# Mutating a minibinder against a Radiobacillus DinB family protein

The starting design was a 74-residue minibinder that lay against its target, a DinB family protein from Radiobacillus, with two helices and a C-terminal tail. All structures and binding outcomes described here were computed, and none was measured experimentally.

Target sequence: MISSLEIYKKQRMYSWNKEGWFVPLSLSLEGLGATDAAWKPPQGGNTIWQMVNHMNYWNERILLGLNGKSYVSNLPNEDTFGDPGHAEDTSGWSDTLKRTHRIANEIEKMLDELTEEELQVLPVYKDLSEWMMHDAYHTGQIVLLRKLQGSWPMKRG

Starting design: SILSEIKDPADRRAYARTLARVIKIRAGNRSVALPDVEVSEDEVDAVLAELEAEAALEAELLAQGRSPYPGPNQ

This is the structural model for those sequences.
């Protein structure tokens, strides 16, 4: 019988860095520079940079929850997207991506260290099934925006 | 919040004790089974206070018409 923890570990893998039925987050961001990350959709909406900020924010809250700490946000949801980014701010974009990679690695480590019994005690446990879909949802938006802006690779490998 | 599902004060404290054990075993040696992890009453108090603060913040945000949870687009 596959445990919830085993399912969640597999879902994190396919959401972060293994391509299954869809492109994972890490591959959706591969080769993307600050200019395209800060590109503002002509009909409105968040930039890719804002989507990554938003995922970084909530994934870090999940890390708090996996450590048994409070994870309820005191920011309005719109503020979790942060600054839309700046086309020439290469170092800021690099720092944002470093945070994304660090958080993904820490989540993987946390899930590898937990037992099913421990996981089920945590208050965050009730939110994990919905959380598992969150990165994949925004990854789909990122891929679509890259196609619209012309930054999605013609050949993927 | 989890406390919205656990109303009885004794049950809340029993839950907080179990959660405190999980927090402690994750910080240390895993050679001890979860029920055998010792936690002080101060540690249980701190965990319970954190849970109560989280529930109060969630309630305040909801009363303001704000979501304490992610939204898909803003």
């Amino acid at each position: 019988m596959i445990s919830s923890l085993e399912i969640y570990k597999k879902q994190r893998m396919y959401s972060w860095n293994k391509e299954g039925w869809f492109v994972p987050l890490s591959l959706s961001l591969e080769g993307l520079g600050a200019t395209d990350a800060a590109w503002k959709p002509p009909q409105g909406g968040n930039t890719i940079w804002q989507m990554v900020n938003h995922m970084n924010y909530w994934n870090e809250r999940i890390l708090l929850g996996l450590n048994g700490k409070s994870y309820v946000s005191n920011l309005p949801n719109e503020d979790t997207f942060g600054d839309p980014g700046h086309a020439e701010d290469t170092s800021g974009w690099s720092d944002t991506l470093k945070r994304t990679h660090r958080i993904a690695n820490e989540i993987e480590k946390m899930l590898d260290e937990l037992t099913e019994e421990e996981l089920q005690v945590l208050p965050v446990y009730k939110d994990l099934s919905e959380w598992m879909m969150h990165d994949a949802y925004h990854t789909g938006q990122i891929v679509l925006l890259r196609k619209l802006q012309g930054s999605w690779p013609m050949k993927r490998g | 919040s989890i406390l919205s599902e656990i109303k009885d004060p004794a049950d809340r404290r029993a839950y907080a004790r179990t959660l405190a054990r999980v927090i402690k075993i994750r910080a240390g040696n895993r050679s001890v089974a979860l029920p055998d992890v010792e936690v002080s009453e101060d540690e249980v108090d701190a965990v319970l206070a954190e849970l109560e603060a989280e529930a109060a913040l969630e309630a305040e945000l909801l009363a303001q018409g704000r979501s304490p949870y992610p939204g898909p687009n803003q």

On the binder's first helix, Y15, T18, L19 and V22 gathered around target V121, with L19 also reaching target L122 and P123. Binder R26 and R30 hydrogen-bonded to the target backbone, and R30 formed a salt bridge with target E118. On the second helix, E50, E54 and L57 rested along the target loop bearing S70 and V72. The tail extended over target W58, N77 and F81.

Each mutant was compared with the parent sequence, the best design up to that point. Mutations always refer to the binder.

## 1. P72N

P72N was predicted to leave binding about unchanged. Proline in this tail position only grazed target Y137, and asparagine did the same. Elsewhere, binder R26 traded its hydrogen bond to the backbone of target L66 for a salt bridge with target E113. The mutation was not kept.

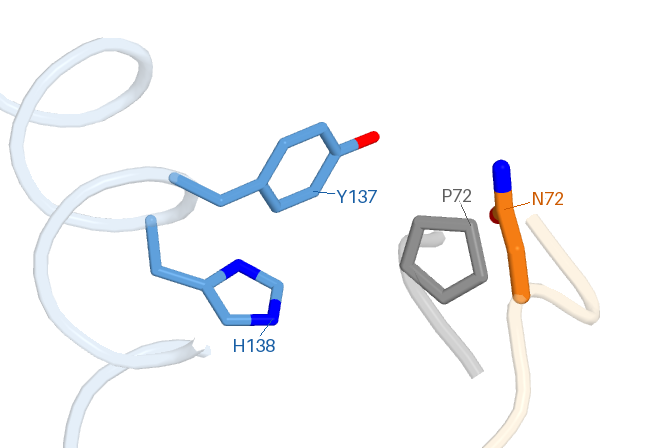
P72N near target Y137 and H138, with the old side chain in gray, the new one in orange and target residues in blue. Throughout, dashed lines are the polar contacts of just the one model drawn; the text follows the consensus of the predictions, so the two can differ.

## 2. R30Y

R30Y had no appreciable effect on predicted affinity and was set aside. In the loop after the first helix, arginine had bonded to the backbone of target E113 and paired with target E118. Tyrosine made no lasting contact, and binder R26 also lost its backbone hydrogen bond. These exposed polar interactions may have been worth little because water competes for them.

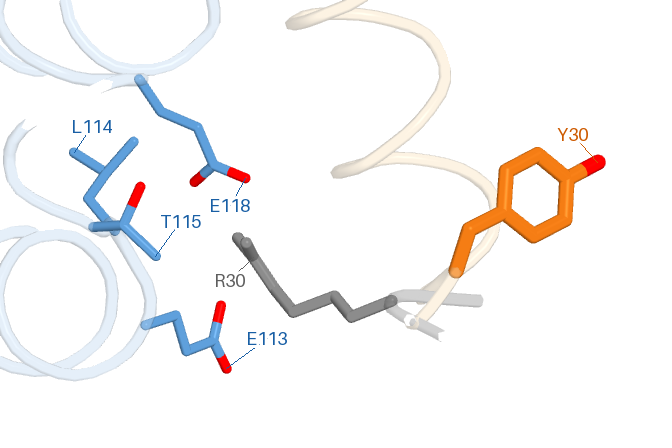
R30Y beside target E113, L114, T115 and E118.

## 3. L19R

L19R was predicted to destabilize the complex severely and was rejected. Leucine on the first helix had nestled against target V121, L122 and P123, whereas the mutant could not be placed reliably on the target. A charged group is costly to bury, which probably made arginine a poor match for this nonpolar patch.

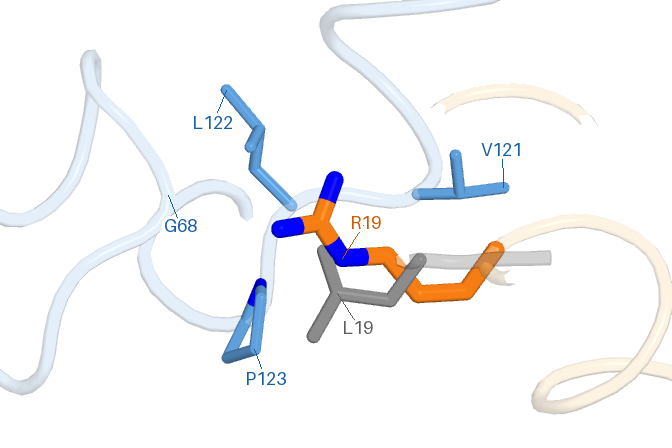
L19R with target G68, V121, L122 and P123.

## 4. R30I

With R30I, expected affinity stayed level, and the parent sequence was retained. Isoleucine gave up arginine's bonds to target E113 and E118 and formed nothing stable in their place. Like tyrosine, it suggested that R30 was dispensable.

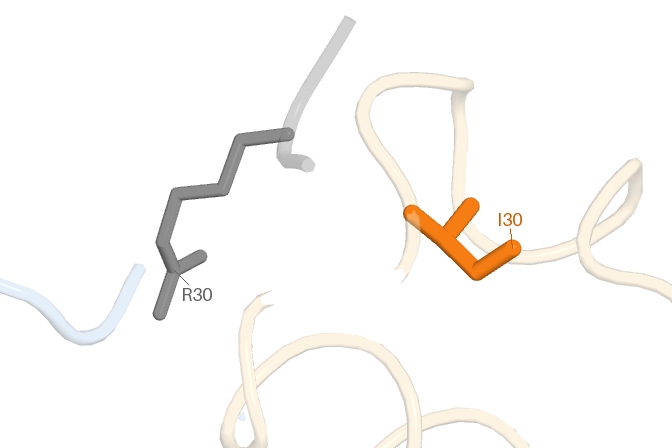
R30I, with the old binder superimposed on the new pose and no target residue near enough to draw.

## 5. E50D + P72L

E50D + P72L was predicted to bind about as well as the parent sequence and was not adopted. The shorter aspartate on the second helix lost glutamate's packing and hydrogen bond with target S70. In the tail, a glancing contact with target Y137 became one with target N77. Binder R30 lost its polar contacts, and R26 switched from target L66 to E113. The model tolerated this rearrangement.

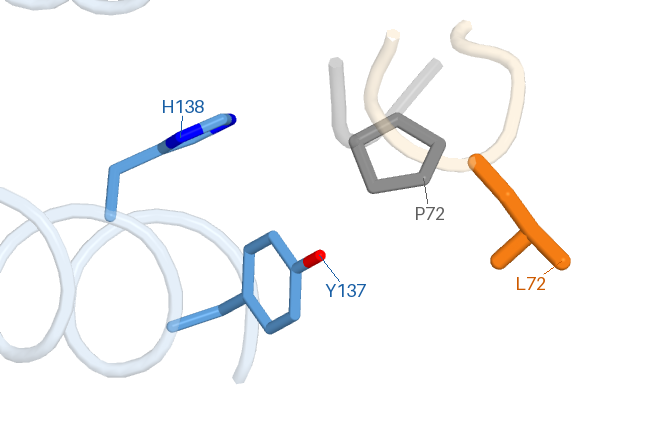
P72L near target Y137 and H138.

## 6. L57K + G71N

No clear change in stability was predicted for L57K + G71N, so it was dropped. Lysine on the second helix only brushed target V72, against which leucine had packed. Asparagine in the tail preserved glycine's hydrogen bond to target N77, a bond made by the binder's backbone. Binder I23 and R26 lost contacts with target G68 and L66, respectively, at no evident net cost.

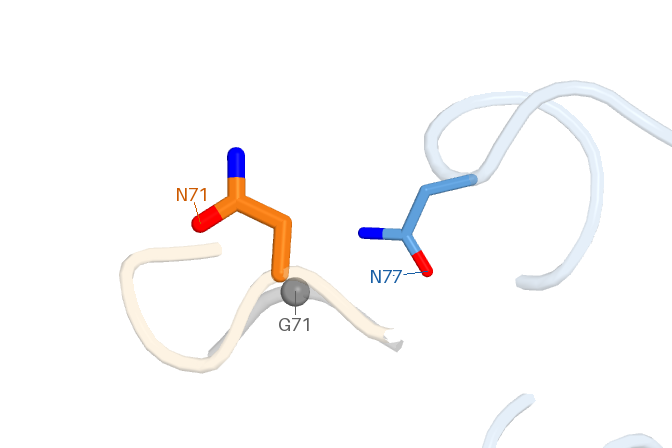
G71N next to target N77.

## 7. Y15G

Y15G was expected to reduce affinity sharply and was discarded. Tyrosine had both lain against target V121 and hydrogen-bonded to its backbone, and without it the model found no dependable binding arrangement. Glycine can supply neither side-chain interaction and also tends to loosen helices, so either effect could have contributed.

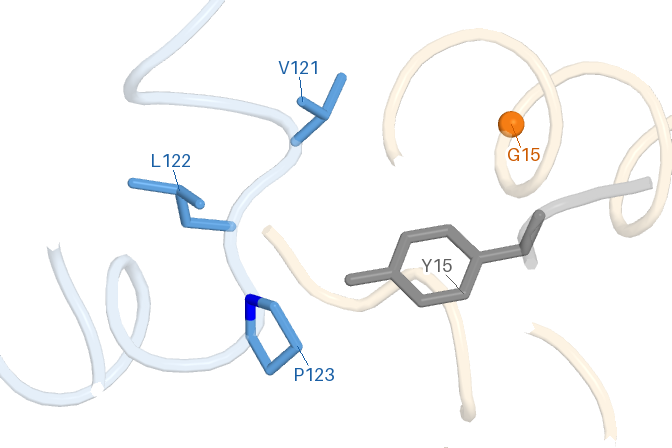
Y15G with target V121, L122 and P123.

## 8. S1D + V22L

S1D + V22L was predicted to bind worse and was rejected. The N-terminal serine had scarcely reached target K126, while valine on the first helix had fitted against target E118 and V121. The mutant's placement was uncertain. Crowding by the larger leucine was a plausible cause, but neither mutation was tested alone.

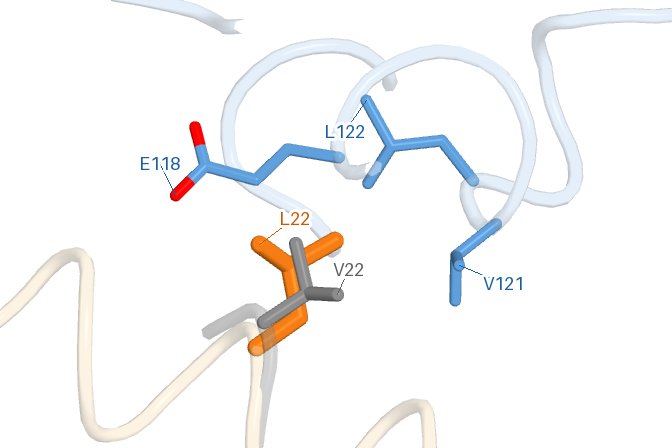
V22L with target E118, V121 and L122.

## 9. I25R

I25R was predicted to stabilize the complex and became the parent sequence. Isoleucine on the first helix had only skimmed target E118, whereas arginine formed salt bridges with target E117 and E118. Neighboring binder R26 also came to rest against target E118. A long, positively charged side chain apparently suited this acidic border of the nonpolar patch.

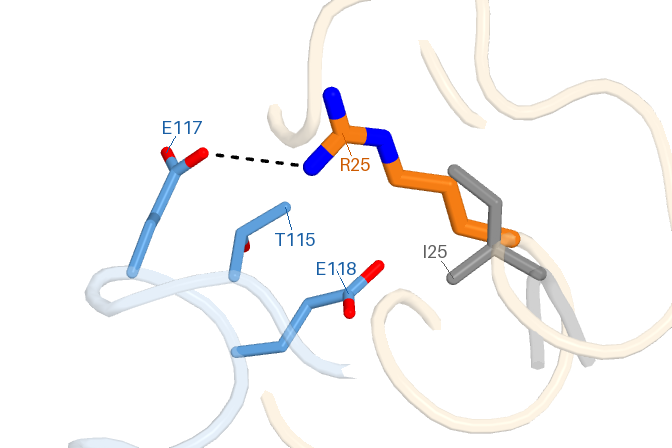
I25R beside target T115, E117 and E118.

## 10. P68T + Y69V + Q74W

The tail mutant P68T + Y69V + Q74W left predicted binding essentially unchanged and was not kept. Proline had lightly touched target W58, V72 and S73, tyrosine had hydrogen-bonded to target K126, and glutamine had grazed target Y137 and Q141. None of the replacements held a persistent contact, suggesting that these tail interactions contributed little.

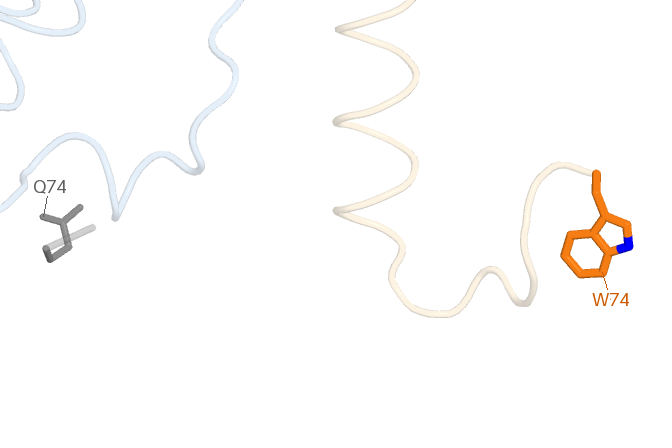
Q74W, with the old binder overlaid on the new pose and no target residue within drawing range.

## 11. R26I + R30K

R26I + R30K was expected to enhance affinity, and both mutations joined I25R in the parent sequence. On the first helix, R26 had lain against target M110, L114 and E118; isoleucine kept L114 and added target N67. K30 formed a salt bridge with target E113, replacing arginine's bonds to the E113 backbone and E118. Binder V22 gained contact with target L122, while binder I2 left target P123.

A compact hydrophobe may have fitted better beside target L114, with lysine serving the acidic edge, but their contributions were not separated.

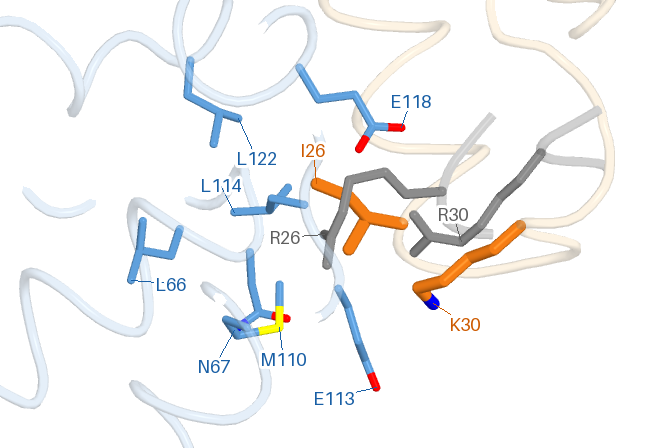
R26I + R30K among target N67, M110, E113, L114 and E118.

## 12. R66Q

R66Q was predicted to be roughly neutral for binding and was left out. Arginine in the tail had hydrogen-bonded to the backbone of target N74, while the shorter glutamine merely brushed target L75 and P76. That bond seemed to be expendable.

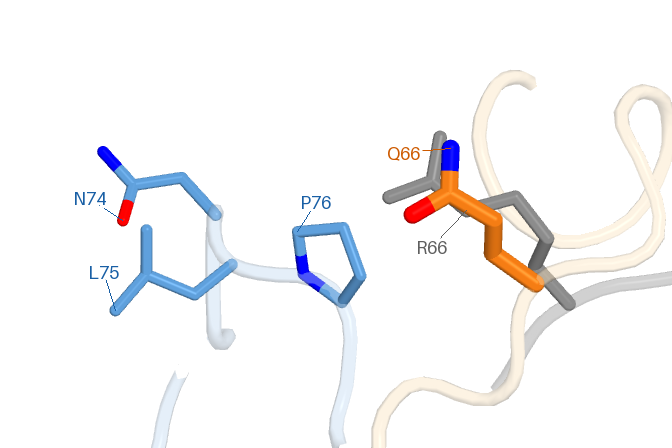
R66Q near target N74, L75 and P76.

## 13. L57Y

Predicted stability held steady with L57Y, and the parent sequence stood. Leucine had contacted target V72 and N74, but tyrosine kept only V72. In the tail, binder Y69 and P70 gained packing on target V72 and Y71, respectively, while hydrogen bonds to target N74 and K126 disappeared. The gains and losses may have offset each other.

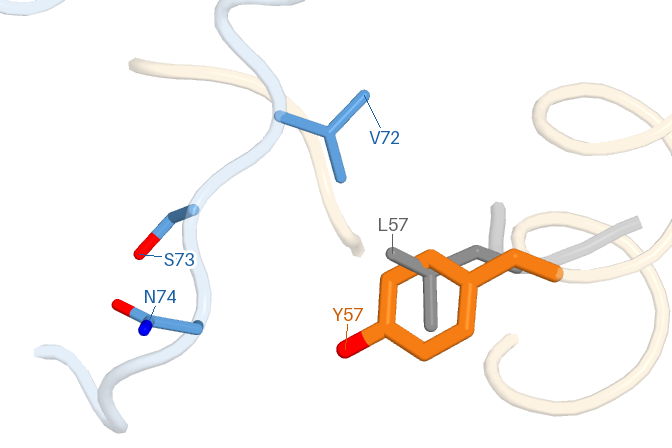
L57Y alongside target V72, S73 and N74.

## 14. L19F

L19F was predicted to destabilize the complex and was rejected. Phenylalanine retained leucine's contacts with target V121, L122 and P123 and even reached target G68. However, binder V22 lost target L122, and binder I23 lost target G68. The bulky ring probably displaced its neighbors, suggesting that this site required the right shape as well as hydrophobicity.

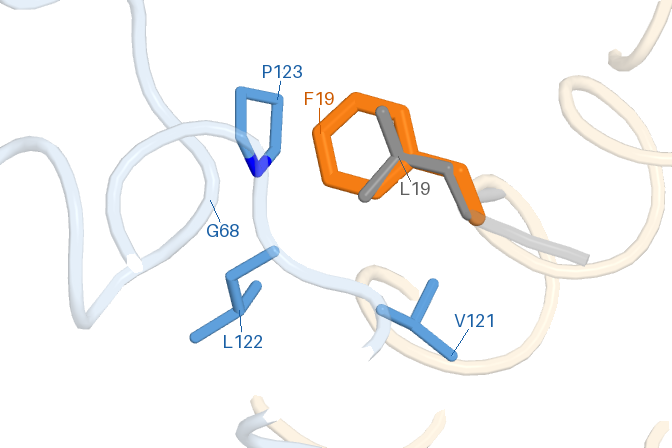
L19F with target G68, V121, L122 and P123.

## 15. P72M + N73W

P72M + N73W made little difference to expected affinity and was not carried forward. Neither proline nor methionine engaged the target consistently. Asparagine had grazed target N77 and F81, and tryptophan grazed only N77, leaving its broad ring largely unused. Binder Y69 also lost its hydrogen bond to target K126.

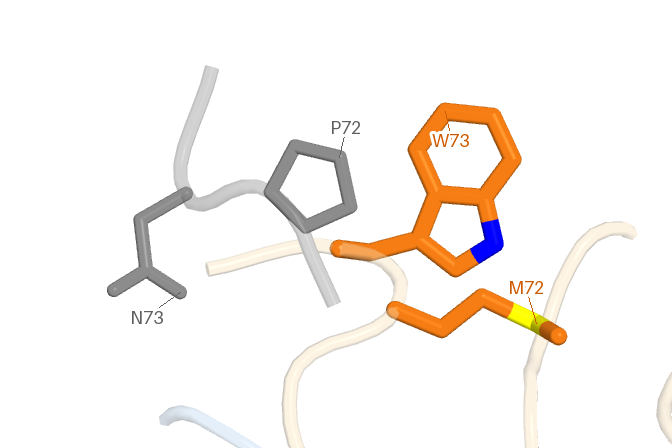
P72M + N73W, with the old binder superimposed on the new pose and no target residue close enough to show.

## 16. E54D + P72M + N73W

E54D + P72M + N73W was predicted to bind better and became the parent sequence. On the second helix, aspartate kept glutamate's hydrogen bond to target S70 and its contact with target V72, though it no longer packed against S70. M72 lightly touched target N77, and W73 now lay against target N77 and F81, a suitable aromatic partner.

Only E54D distinguished this mutant from the previous one, so it made the difference in this background. The shorter side chain may have let the tail settle, but whether it would have helped alone was not tested.

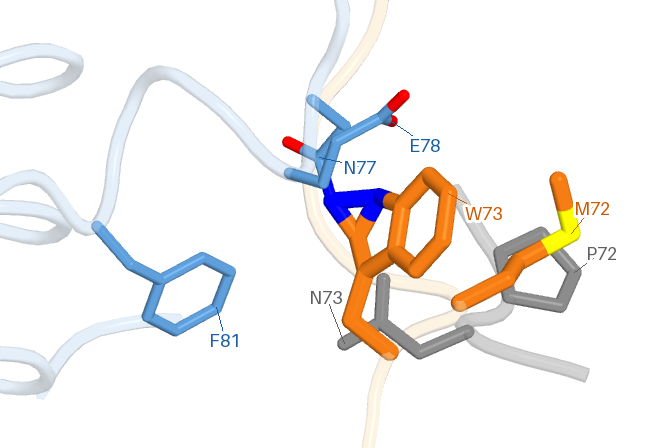
P72M + N73W beside target N77, E78 and F81.

## 17. I2A + E50K

For I2A + E50K, predicted binding was about the same, and neither mutation was kept. Near the N-terminus, isoleucine's faint contact with target K126 gave way to alanine resting on target P123. Lysine only skimmed target S70, where glutamate had packed. The tolerated charge reversal suggested that position 50 did not need an acid.

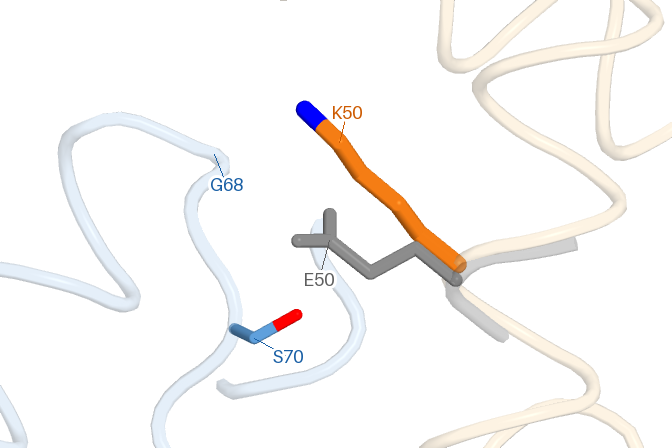
E50K near target G68 and S70.

## 18. L19Q + E50Q + D54N

L19Q + E50Q + D54N was expected to reduce affinity greatly and was discarded. Q50 and N54 preserved their predecessors' contacts with the target's S70 and V72 loop. Q19 still met target V121 and P123 but lost target L122. A polar amide in that nonpolar patch was the likeliest cause, consistent with L19R, although removing the negative charges could also have mattered.

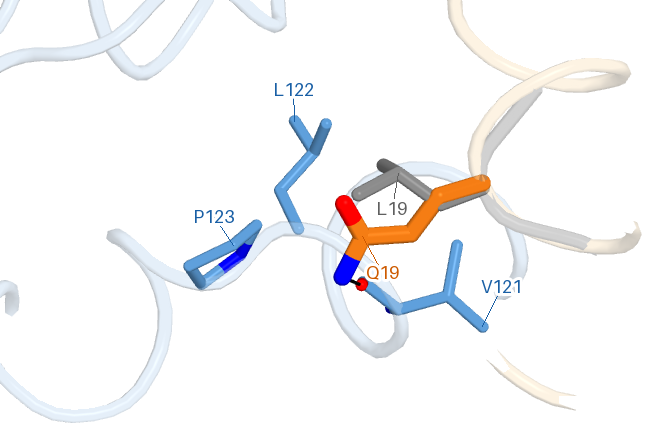
L19Q with target V121, L122 and P123.

## 19. P35E

P35E was predicted to neither stabilize nor destabilize the complex and was not retained. This position, in the loop between the helices, made no sustained target contact with either side chain. Binder G71 regained its backbone hydrogen bond to target N77, without evident benefit.

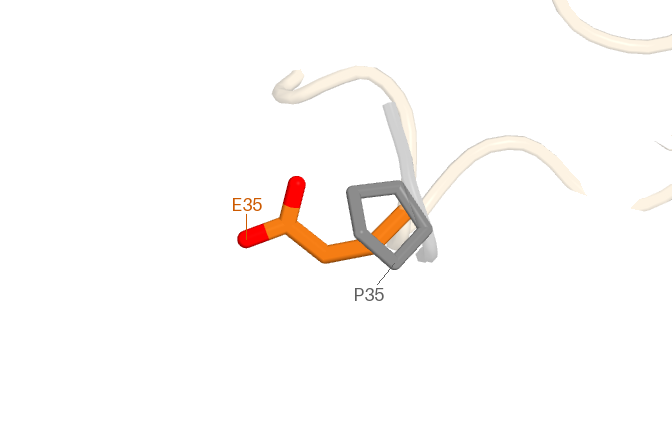
P35E, with no target residue near enough to be drawn.

## The final design and what the target favors

The best design carried I25R + R26I + R30K + E54D + P72M + N73W and was predicted to bind far better than the starting design, with a confidently modelled interface.

Final design: SILSEIKDPADRRAYARTLARVIKRIAGNKSVALPDVEVSEDEVDAVLAELEADAALEAELLAQGRSPYPGMWQ

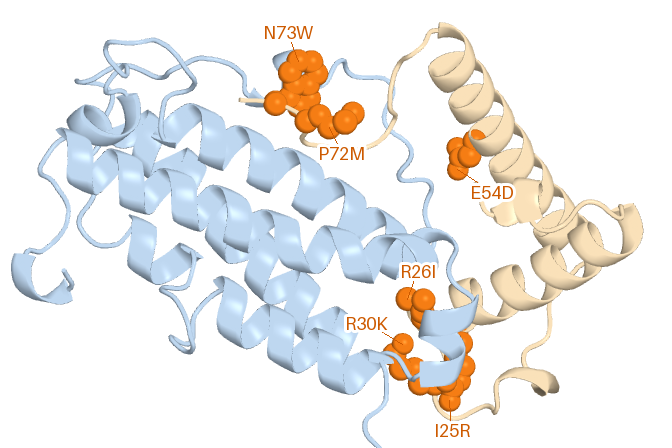
The whole final complex, with the target in pale blue, the binder in pale orange and side chains that differ from the start as orange spheres.

The predictions favored a closely fitted nonpolar core against target V121, L122 and P123, built from binder Y15, T18, L19 and V22. Position 15 did best with tyrosine's ring and hydrogen bond, and position 19 with leucine. Valine remained the safer choice at 22, although leucine was tried only in combination.

Beside this core, the model preferred a positive charge at binder position 25, facing target E117 and E118. It also favored hydrophobic I26 against target L114 together with K30 near target E113. Farther along, it favored a short acid at binder position 54, bonded to target S70, in combination with M72 and an aromatic W73 against target F81. Binder positions 30, 35, 50, 57 and 66 and much of the tail tolerated substitution.

The changes to avoid, according to these predictions, were removing the side chain at binder position 15 and putting charge, polarity or a bulky ring at position 19.